# Designing a nanobody against the sulfur carrier protein ThiS

The target was the sulfur carrier protein ThiS from Eubacteriales.

Target sequence: MKINGVQKTYADNISVSELLKQEGYLREQVAVELNEEIVSKDAYDTSLLKDSDVVEVVSFMGGGSR

Starting nanobody, numbered sequentially along the chain: DVQLQESGGGLVQAGGSLRLSCAASGSITSIHRIGWWRQAPGKEREFVARIKDGVRTLLADSVKGRFTISIDSAENTLALQMNRLKPEDTAVYYCFAVSGGNYWGQGTQVTVSS

A model of the two together, with the target as the first chain:
Amino acid sequence: MKINGVQKTYADNISVSELLKQEGYLREQVAVELNEEIVSKDAYDTSLLKDSDVVEVVSFMGGGSR
Amino acid sequence: DVQLQESGGGLVQAGGSLRLSCAASGSITSIHRIGWWRQAPGKEREFVARIKDGVRTLLADSVKGRFTISIDSAENTLALQMNRLKPEDTAVYYCFAVSGGNYWGQGTQVTVSS
């Protein structure tokens, strides 16, 4: 799958929440687009990903910013 | 790596217009994703608009038909044209970029009075 324009390989059917964890994001500090659509935080645990998906993540400057 | 500076915020009456600009370091057309989020007092940040790969735009439903996002490659700036402004549009508007990393401007205040 592509993550922020970079091709990466993950197991099929991982959730958006699991992807964020493995990529080192805090779910409360990010926004996610999946295939050109904004994913609500309520859907992170139930939105499953496949190899053809395009994921765009942006991290806010909250909590973890210096 | 990418430095962003917003300008153009201010106080405007409802029904009015403002144009926000975001100056970027480096070539803005080579940035993977660049756009705007906003945050009203006491609320979470809200998506406004973005351009992906210099050409693909996405606008939030709440601003479609009123706001336009564009890149000025000659000035190396991102613009947000805001028309028919409402009090609900009152927020700090942040420019953001994703290009190998995440970058944000300091924000510009937009206040819409009735």

All structures and binding effects here were computed rather than measured, and they may be mistaken.

Round 1. The predicted binding outcome for F96M, compared with the starting sequence, was a gain. This CDR3 position lay against target V58 as either residue, and flexible methionine may have fitted the valine better than a rigid ring. Binder R33 also came to rest on V58, while losing its hydrogen bond to target N4 and its contact and salt bridge with target E56. F96M entered the parent sequence, the best design so far.

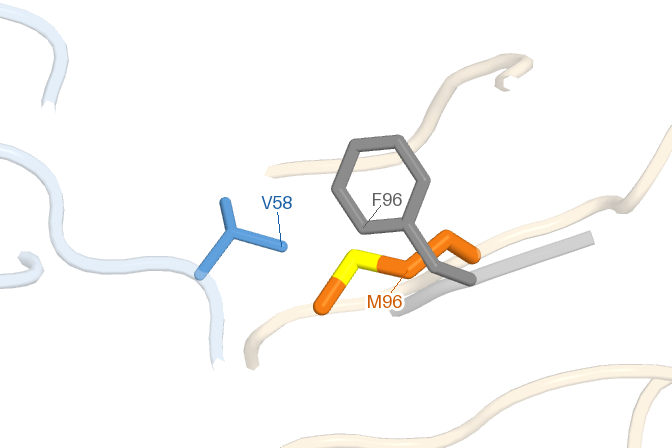
F96M beside target V58, with the old side chain in gray, the new one in orange and target residues in blue. In every panel, a dashed line is a polar contact in that particular model; the text counts only contacts that most of the models share.

Round 2. Judged against the parent sequence, N102S improved predicted binding. In CDR3, both asparagine and serine touched target S59, hydrogen-bonded to its backbone and made a backbone-to-backbone bond with target G63. The unchanged contacts did not explain the gain, though the smaller serine may have made them more easily. N102S was kept.

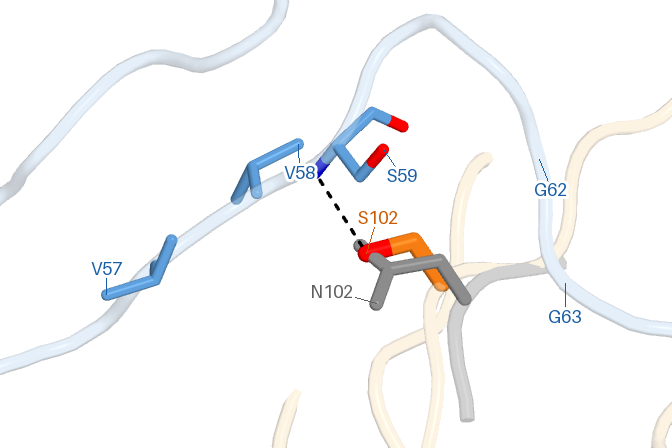
N102S with target V57, V58, S59, G62 and G63.

Round 3. Computationally, the binder carrying R50Y bound far less well than the parent sequence. R50, in CDR2, had formed a salt bridge with target E33, and the variant could not be placed reliably on the target. A neutral, bulky ring was probably a poor substitute for a positive charge beside this acidic surface. R50 stayed.

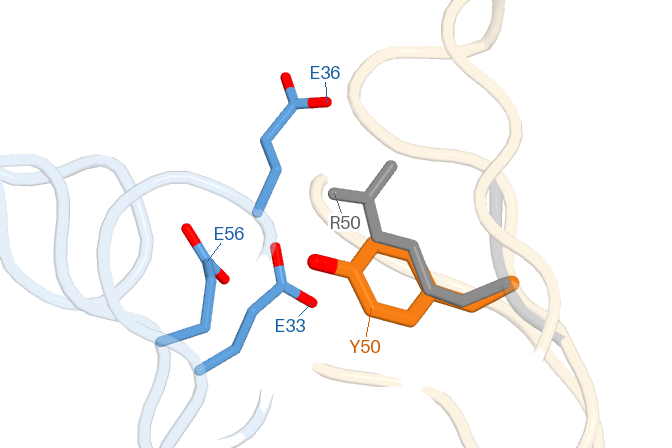
R50Y laid onto the earlier design's pose, with target E33, E36 and E56.

Round 4. Predicted affinity for the L58W/V98L variant went up. In CDR2, L58 had touched target E36, whereas W58 found no lasting partner. In CDR3, V98 had reached only target N4, but the longer L98 also met E56 and V58. Binder K52 gained a salt bridge to target E36, and binder G100 and S102 gained hydrogen bonds to the backbones of target N4 and V57, respectively. Binder H32 lost a bond to the target G5 backbone, binder R33 left target V58, and binder W37 left target A31. Leucine's reach was a plausible cause, but this round could not separate the two mutations. Both were carried forward.

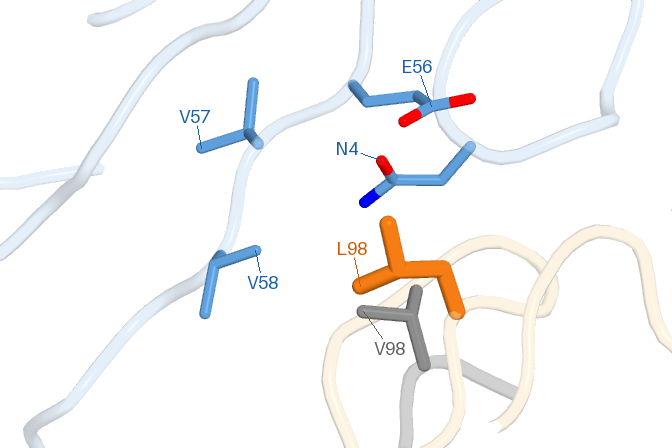
V98L with target N4, E56, V57 and V58.

Round 5. With the parent sequence as the reference, the modelled outcome for M96S/S102N was a large loss. M96 had covered target V58, and S102 had bonded to the backbone of target V57 and S59. With both replaced, no dependable binding arrangement emerged. A small polar residue at 96 might leave the hydrophobic V58 poorly covered, but neither mutation could be blamed alone. The pair was discarded.

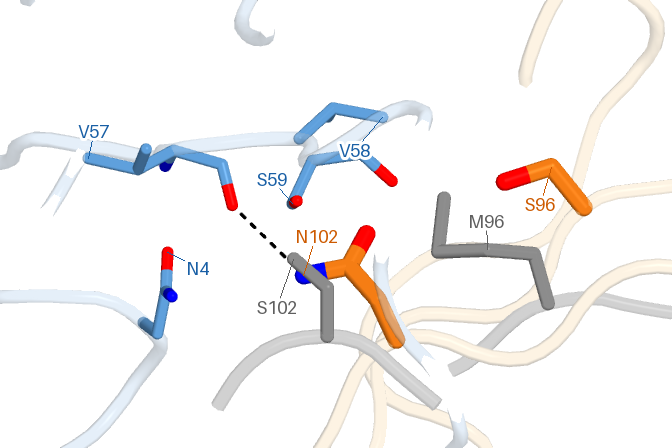
M96S/S102N with target N4, V57, V58 and S59.

Round 6. Relative to the parent sequence, R33M greatly diminished predicted binding. R33, in CDR1, had formed salt bridges with target E33 and E56, whereas uncharged methionine merely leaned against E56. Binder L98 lost target V58, and binder G100 and S102 lost their backbone bonds to target N4 and V57. New salt bridges from binder R50 to target E33 and E36, and a renewed contact between binder W37 and target A31, did not compensate. The charge apparently mattered at this particular position, and R33 was retained.

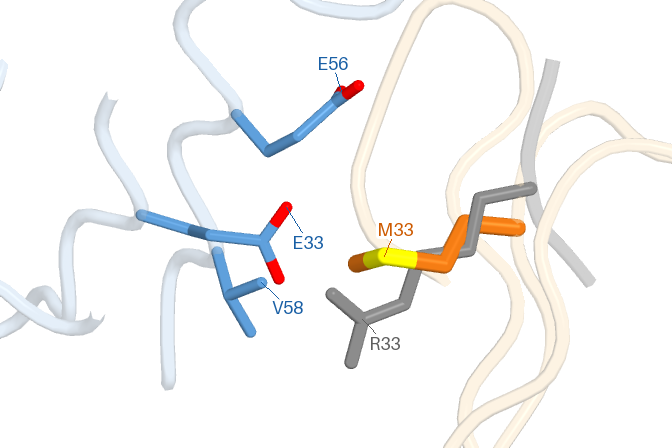
R33M with target E33, E56 and V58.

Round 7. In the calculations, the binder carrying Y103R bound much more weakly than the parent sequence. Y103, in CDR3, had no consistent target contact, and arginine only grazed G64 and S65 in the target's tail. Binder R50 even gained a salt bridge to target E36, so the contacts did not account for the loss. Tyrosine may have supported the shape of CDR3, and it stayed.

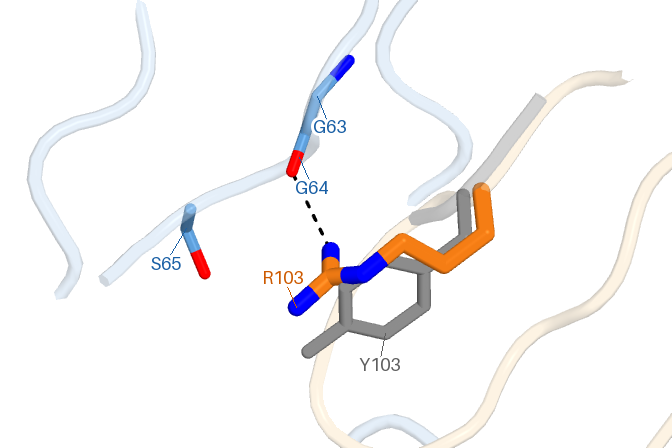
Y103R with target G63, G64 and S65.

Round 8. Predicted affinity for the H32Y variant rose. In CDR1, histidine and tyrosine each rested against target N4, G5 and E56 and hydrogen-bonded to E56. With the partners unchanged, one possible explanation was that the larger ring covered this loop and strand more fully while still offering the glutamate a hydrogen-bond donor. H32Y joined the parent sequence.

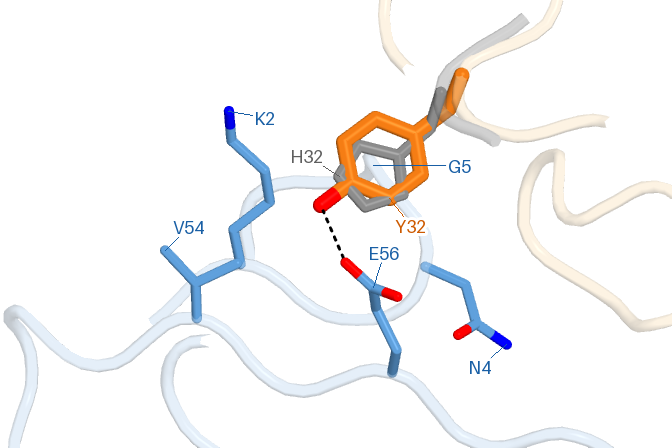
H32Y with target K2, N4, G5, V54 and E56.

Round 9. The computed outcome for L98V, set against the parent sequence, was a large loss. Valine kept target N4 but no longer reached E56 or V58. This reversal isolated one half of round 4 and supported the idea that leucine's extra length was valuable. L98 was retained.

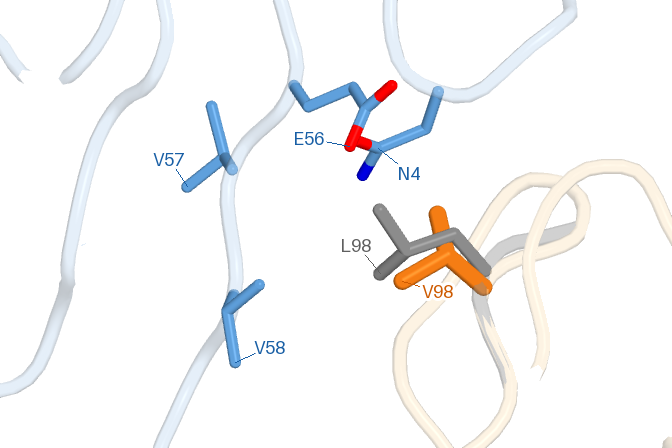
L98V with target N4, E56, V57 and V58.

Round 10. Compared with the parent sequence, S99K made essentially no difference to predicted binding. Both serine and lysine at this CDR3 position only brushed target N4. The added charge found no acidic partner, which probably explained its lack of effect. S99 remained.

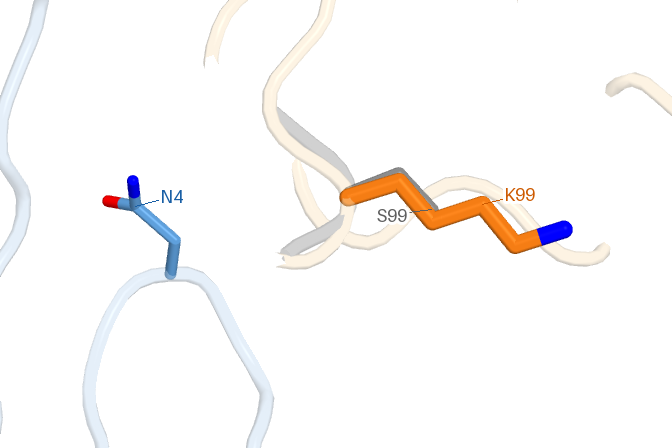
S99K beside target N4.

Round 11. Computationally, the binder carrying G101N bound about as well as the parent sequence. Glycine and asparagine alike made only glancing contact with target N4 and Y25. This point in CDR3 seemed to have room for a side chain but offered the amide no useful bond. G101N was not adopted.

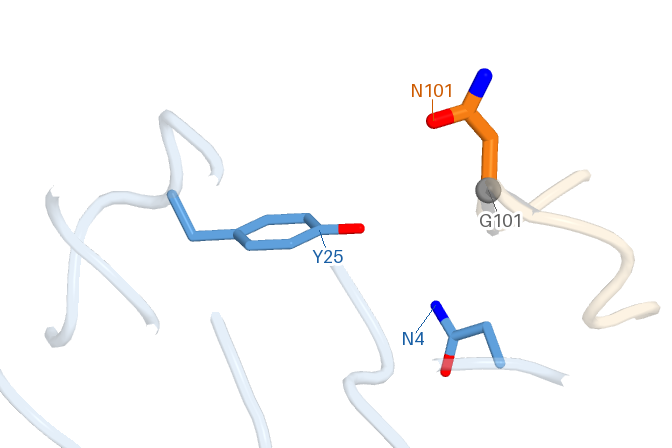
G101N with target N4 and Y25.

Round 12. Predicted affinity for the Y32N variant fell sharply. Y32 had covered target N4, G5 and E56, and with asparagine the complex had no trustworthy predicted arrangement. Asparagine can donate a hydrogen bond, but it presumably lacked the reach and flat surface that histidine and tyrosine provided. Y32 stayed.

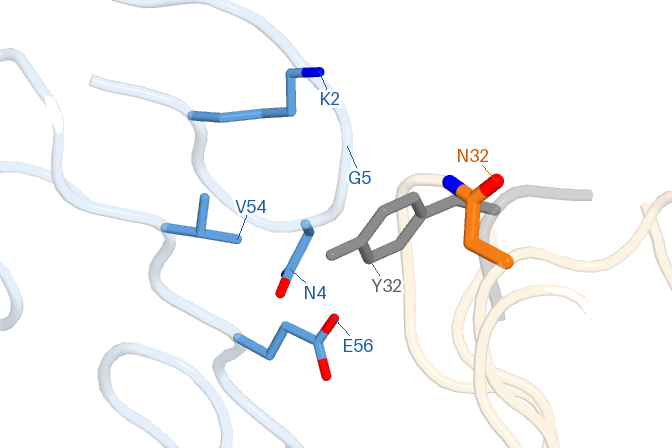
Y32N with target K2, N4, G5, V54 and E56.

Round 13. For Y32K/G100T, the modelled outcome relative to the parent sequence was a large loss. The binder shifted on the target, and neither new residue held a contact. Gone were the Y32 interactions, the hydrogen bonds from the G100 backbone to target N4, and the bond from binder S102 to target V57. Instead, binder W37 and F47 met target A31 and I38, and binder R50 paired with target E33. Losing the ring or crowding the CDR3 backbone with threonine could each have contributed. Neither mutation was kept.

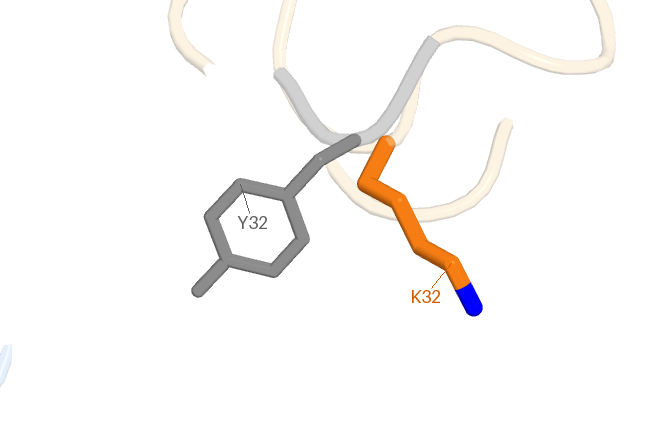
Y32K, with the old binder laid onto the new pose and no target residue near enough to be drawn.

Round 14. Judged against the parent sequence, Y32Q greatly weakened predicted binding. Glutamine only skimmed target G5, giving up the contacts with N4 and E56. Binder S102 lost its bond to target V57, although binder R50 gained a salt bridge to target E36. A longer amide thus did not replace the ring either, suggesting that shape mattered as well as hydrogen bonding. Y32 was kept.

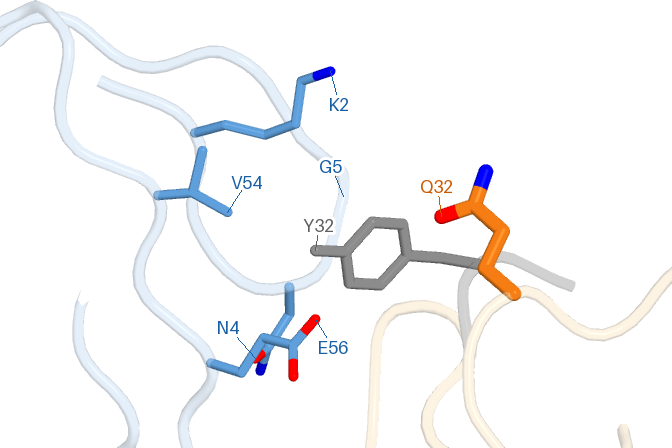
Y32Q with target K2, N4, G5, V54 and E56.

Round 15. In the model, the binder carrying L98I bound less well than the parent sequence. Like valine, isoleucine touched target N4 but missed E56 and V58. Binder S102 lost its bond to target V57 and its close fit against S59, while binder Y32 picked up target K2. Isoleucine matches leucine in size but branches nearer the backbone, as valine does, so the site appeared to select for shape. L98 stayed.

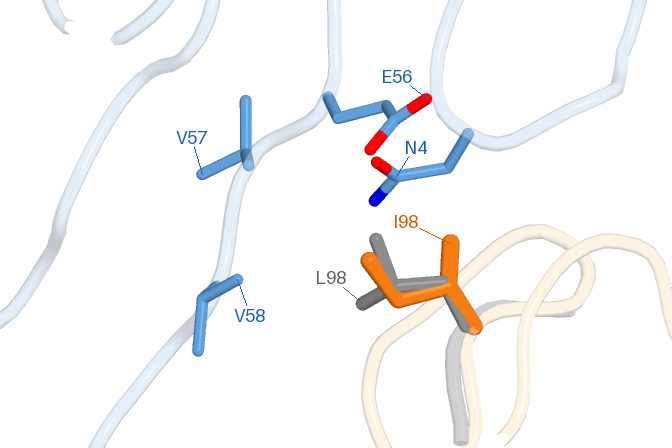
L98I with target N4, E56, V57 and V58.

Round 16. Predicted affinity for the R50L variant dropped steeply. In this parent sequence R50 only grazed target E36. Leucine made no stable contact, and binder L98 lost target N4. These small changes hardly explained so large a loss, but together with R50Y they suggested that positive charge near the glutamates helped even without a steady salt bridge. R50 was retained.

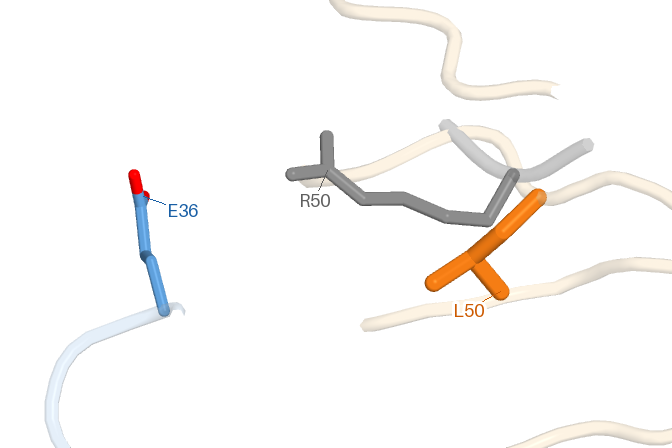
R50L beside target E36.

Round 17. The predicted outcome for G100A/S102N, against the parent sequence, was a loss. A100 kept the backbone-to-backbone bond with target N4 but lost glycine's other bond to that residue. N102 preserved the bonds to target V57 and S59 and added a hydrogen bond to Y25 and contact with V58, while binder Y32 gained target K2. The extra contacts brought no net benefit, perhaps because one or both larger side chains strained the loop. The pair was dropped.

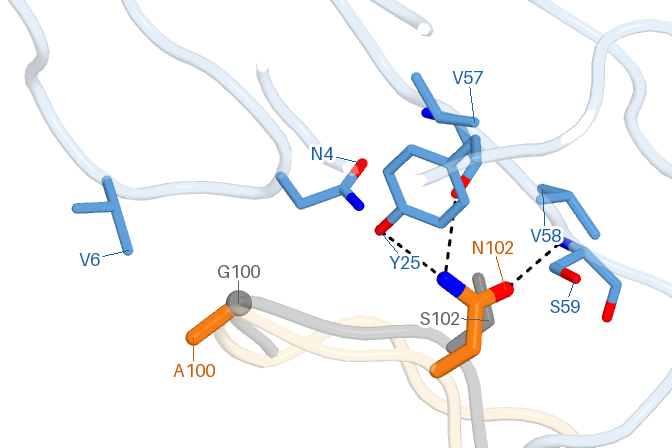
G100A/S102N with target N4, V6, Y25, V57, V58 and S59.

Round 18. Relative to the parent sequence, L98V/S102N sharply reduced predicted binding. V98 again lost target E56 and V58. N102 kept the backbone bonds to target V57 and S59 but leaned on V58 instead of S59, and binder Y32 touched target K2. L98V alone had caused a large loss in round 9, and asparagine did not rescue it. The parent sequence was unchanged.

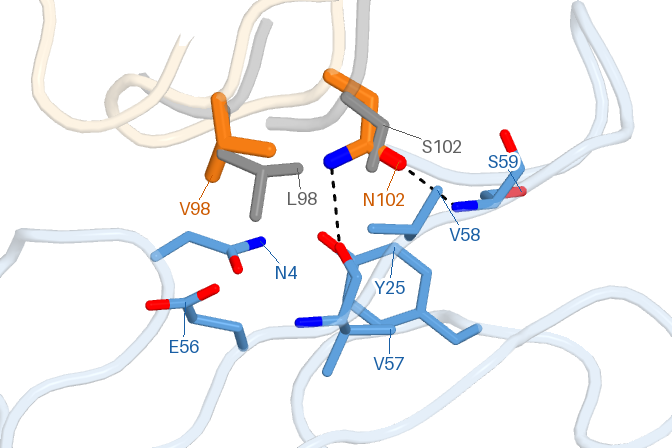
L98V/S102N with target N4, Y25, E56, V57, V58 and S59.

The best design overall was the one from round 8, carrying H32Y/L58W/F96M/V98L/N102S. It was predicted to bind far better than the starting nanobody, and its interface was modelled with confidence.

Final sequence: DVQLQESGGGLVQAGGSLRLSCAASGSITSIYRIGWWRQAPGKEREFVARIKDGVRTWLADSVKGRFTISIDSAENTLALQMNRLKPEDTAVYYCMALSGGSYWGQGTQVTVSS

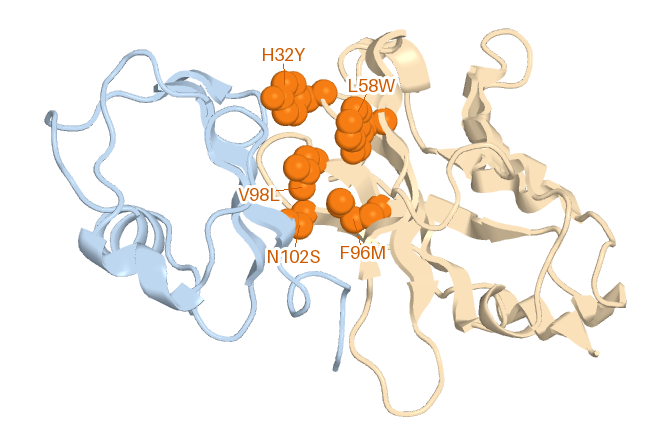
The final complex, with the target in pale blue, the binder in pale orange and the side chains that differ from the start as orange spheres.

The predictions favored a binder that covered the target's hydrophobic V58 and F60. Binder M96 and L98 met V58, framework W37 and W104 met both residues, and framework R45 lay against F60. Methionine was preferred to phenylalanine at 96, and leucine to valine or isoleucine at 98. The target's acidic E33, E36 and E56 called for positive side chains. Binder R33 and R50 each suffered from neutral replacement, while binder K52 and R56 supplied further salt bridges but were never varied.

Over target N4, G5 and E56, the predictions favored a ring able to donate a hydrogen bond at binder position 32, with tyrosine ahead of histidine. They also favored small CDR3 residues where hydrogen bonds involved the backbone: binder G100 against target N4, and binder S102 against target V57 and S59. Replacements for G100, however, were tested only in pairs. Binder positions 99 and 101 tolerated the changes tried, and W58 showed no benefit of its own. The changes to avoid, by these predictions, were amides in place of the ring at 32, side chains branched near the backbone at 98, loss of charge at 33 or 50, and arginine in place of Y103.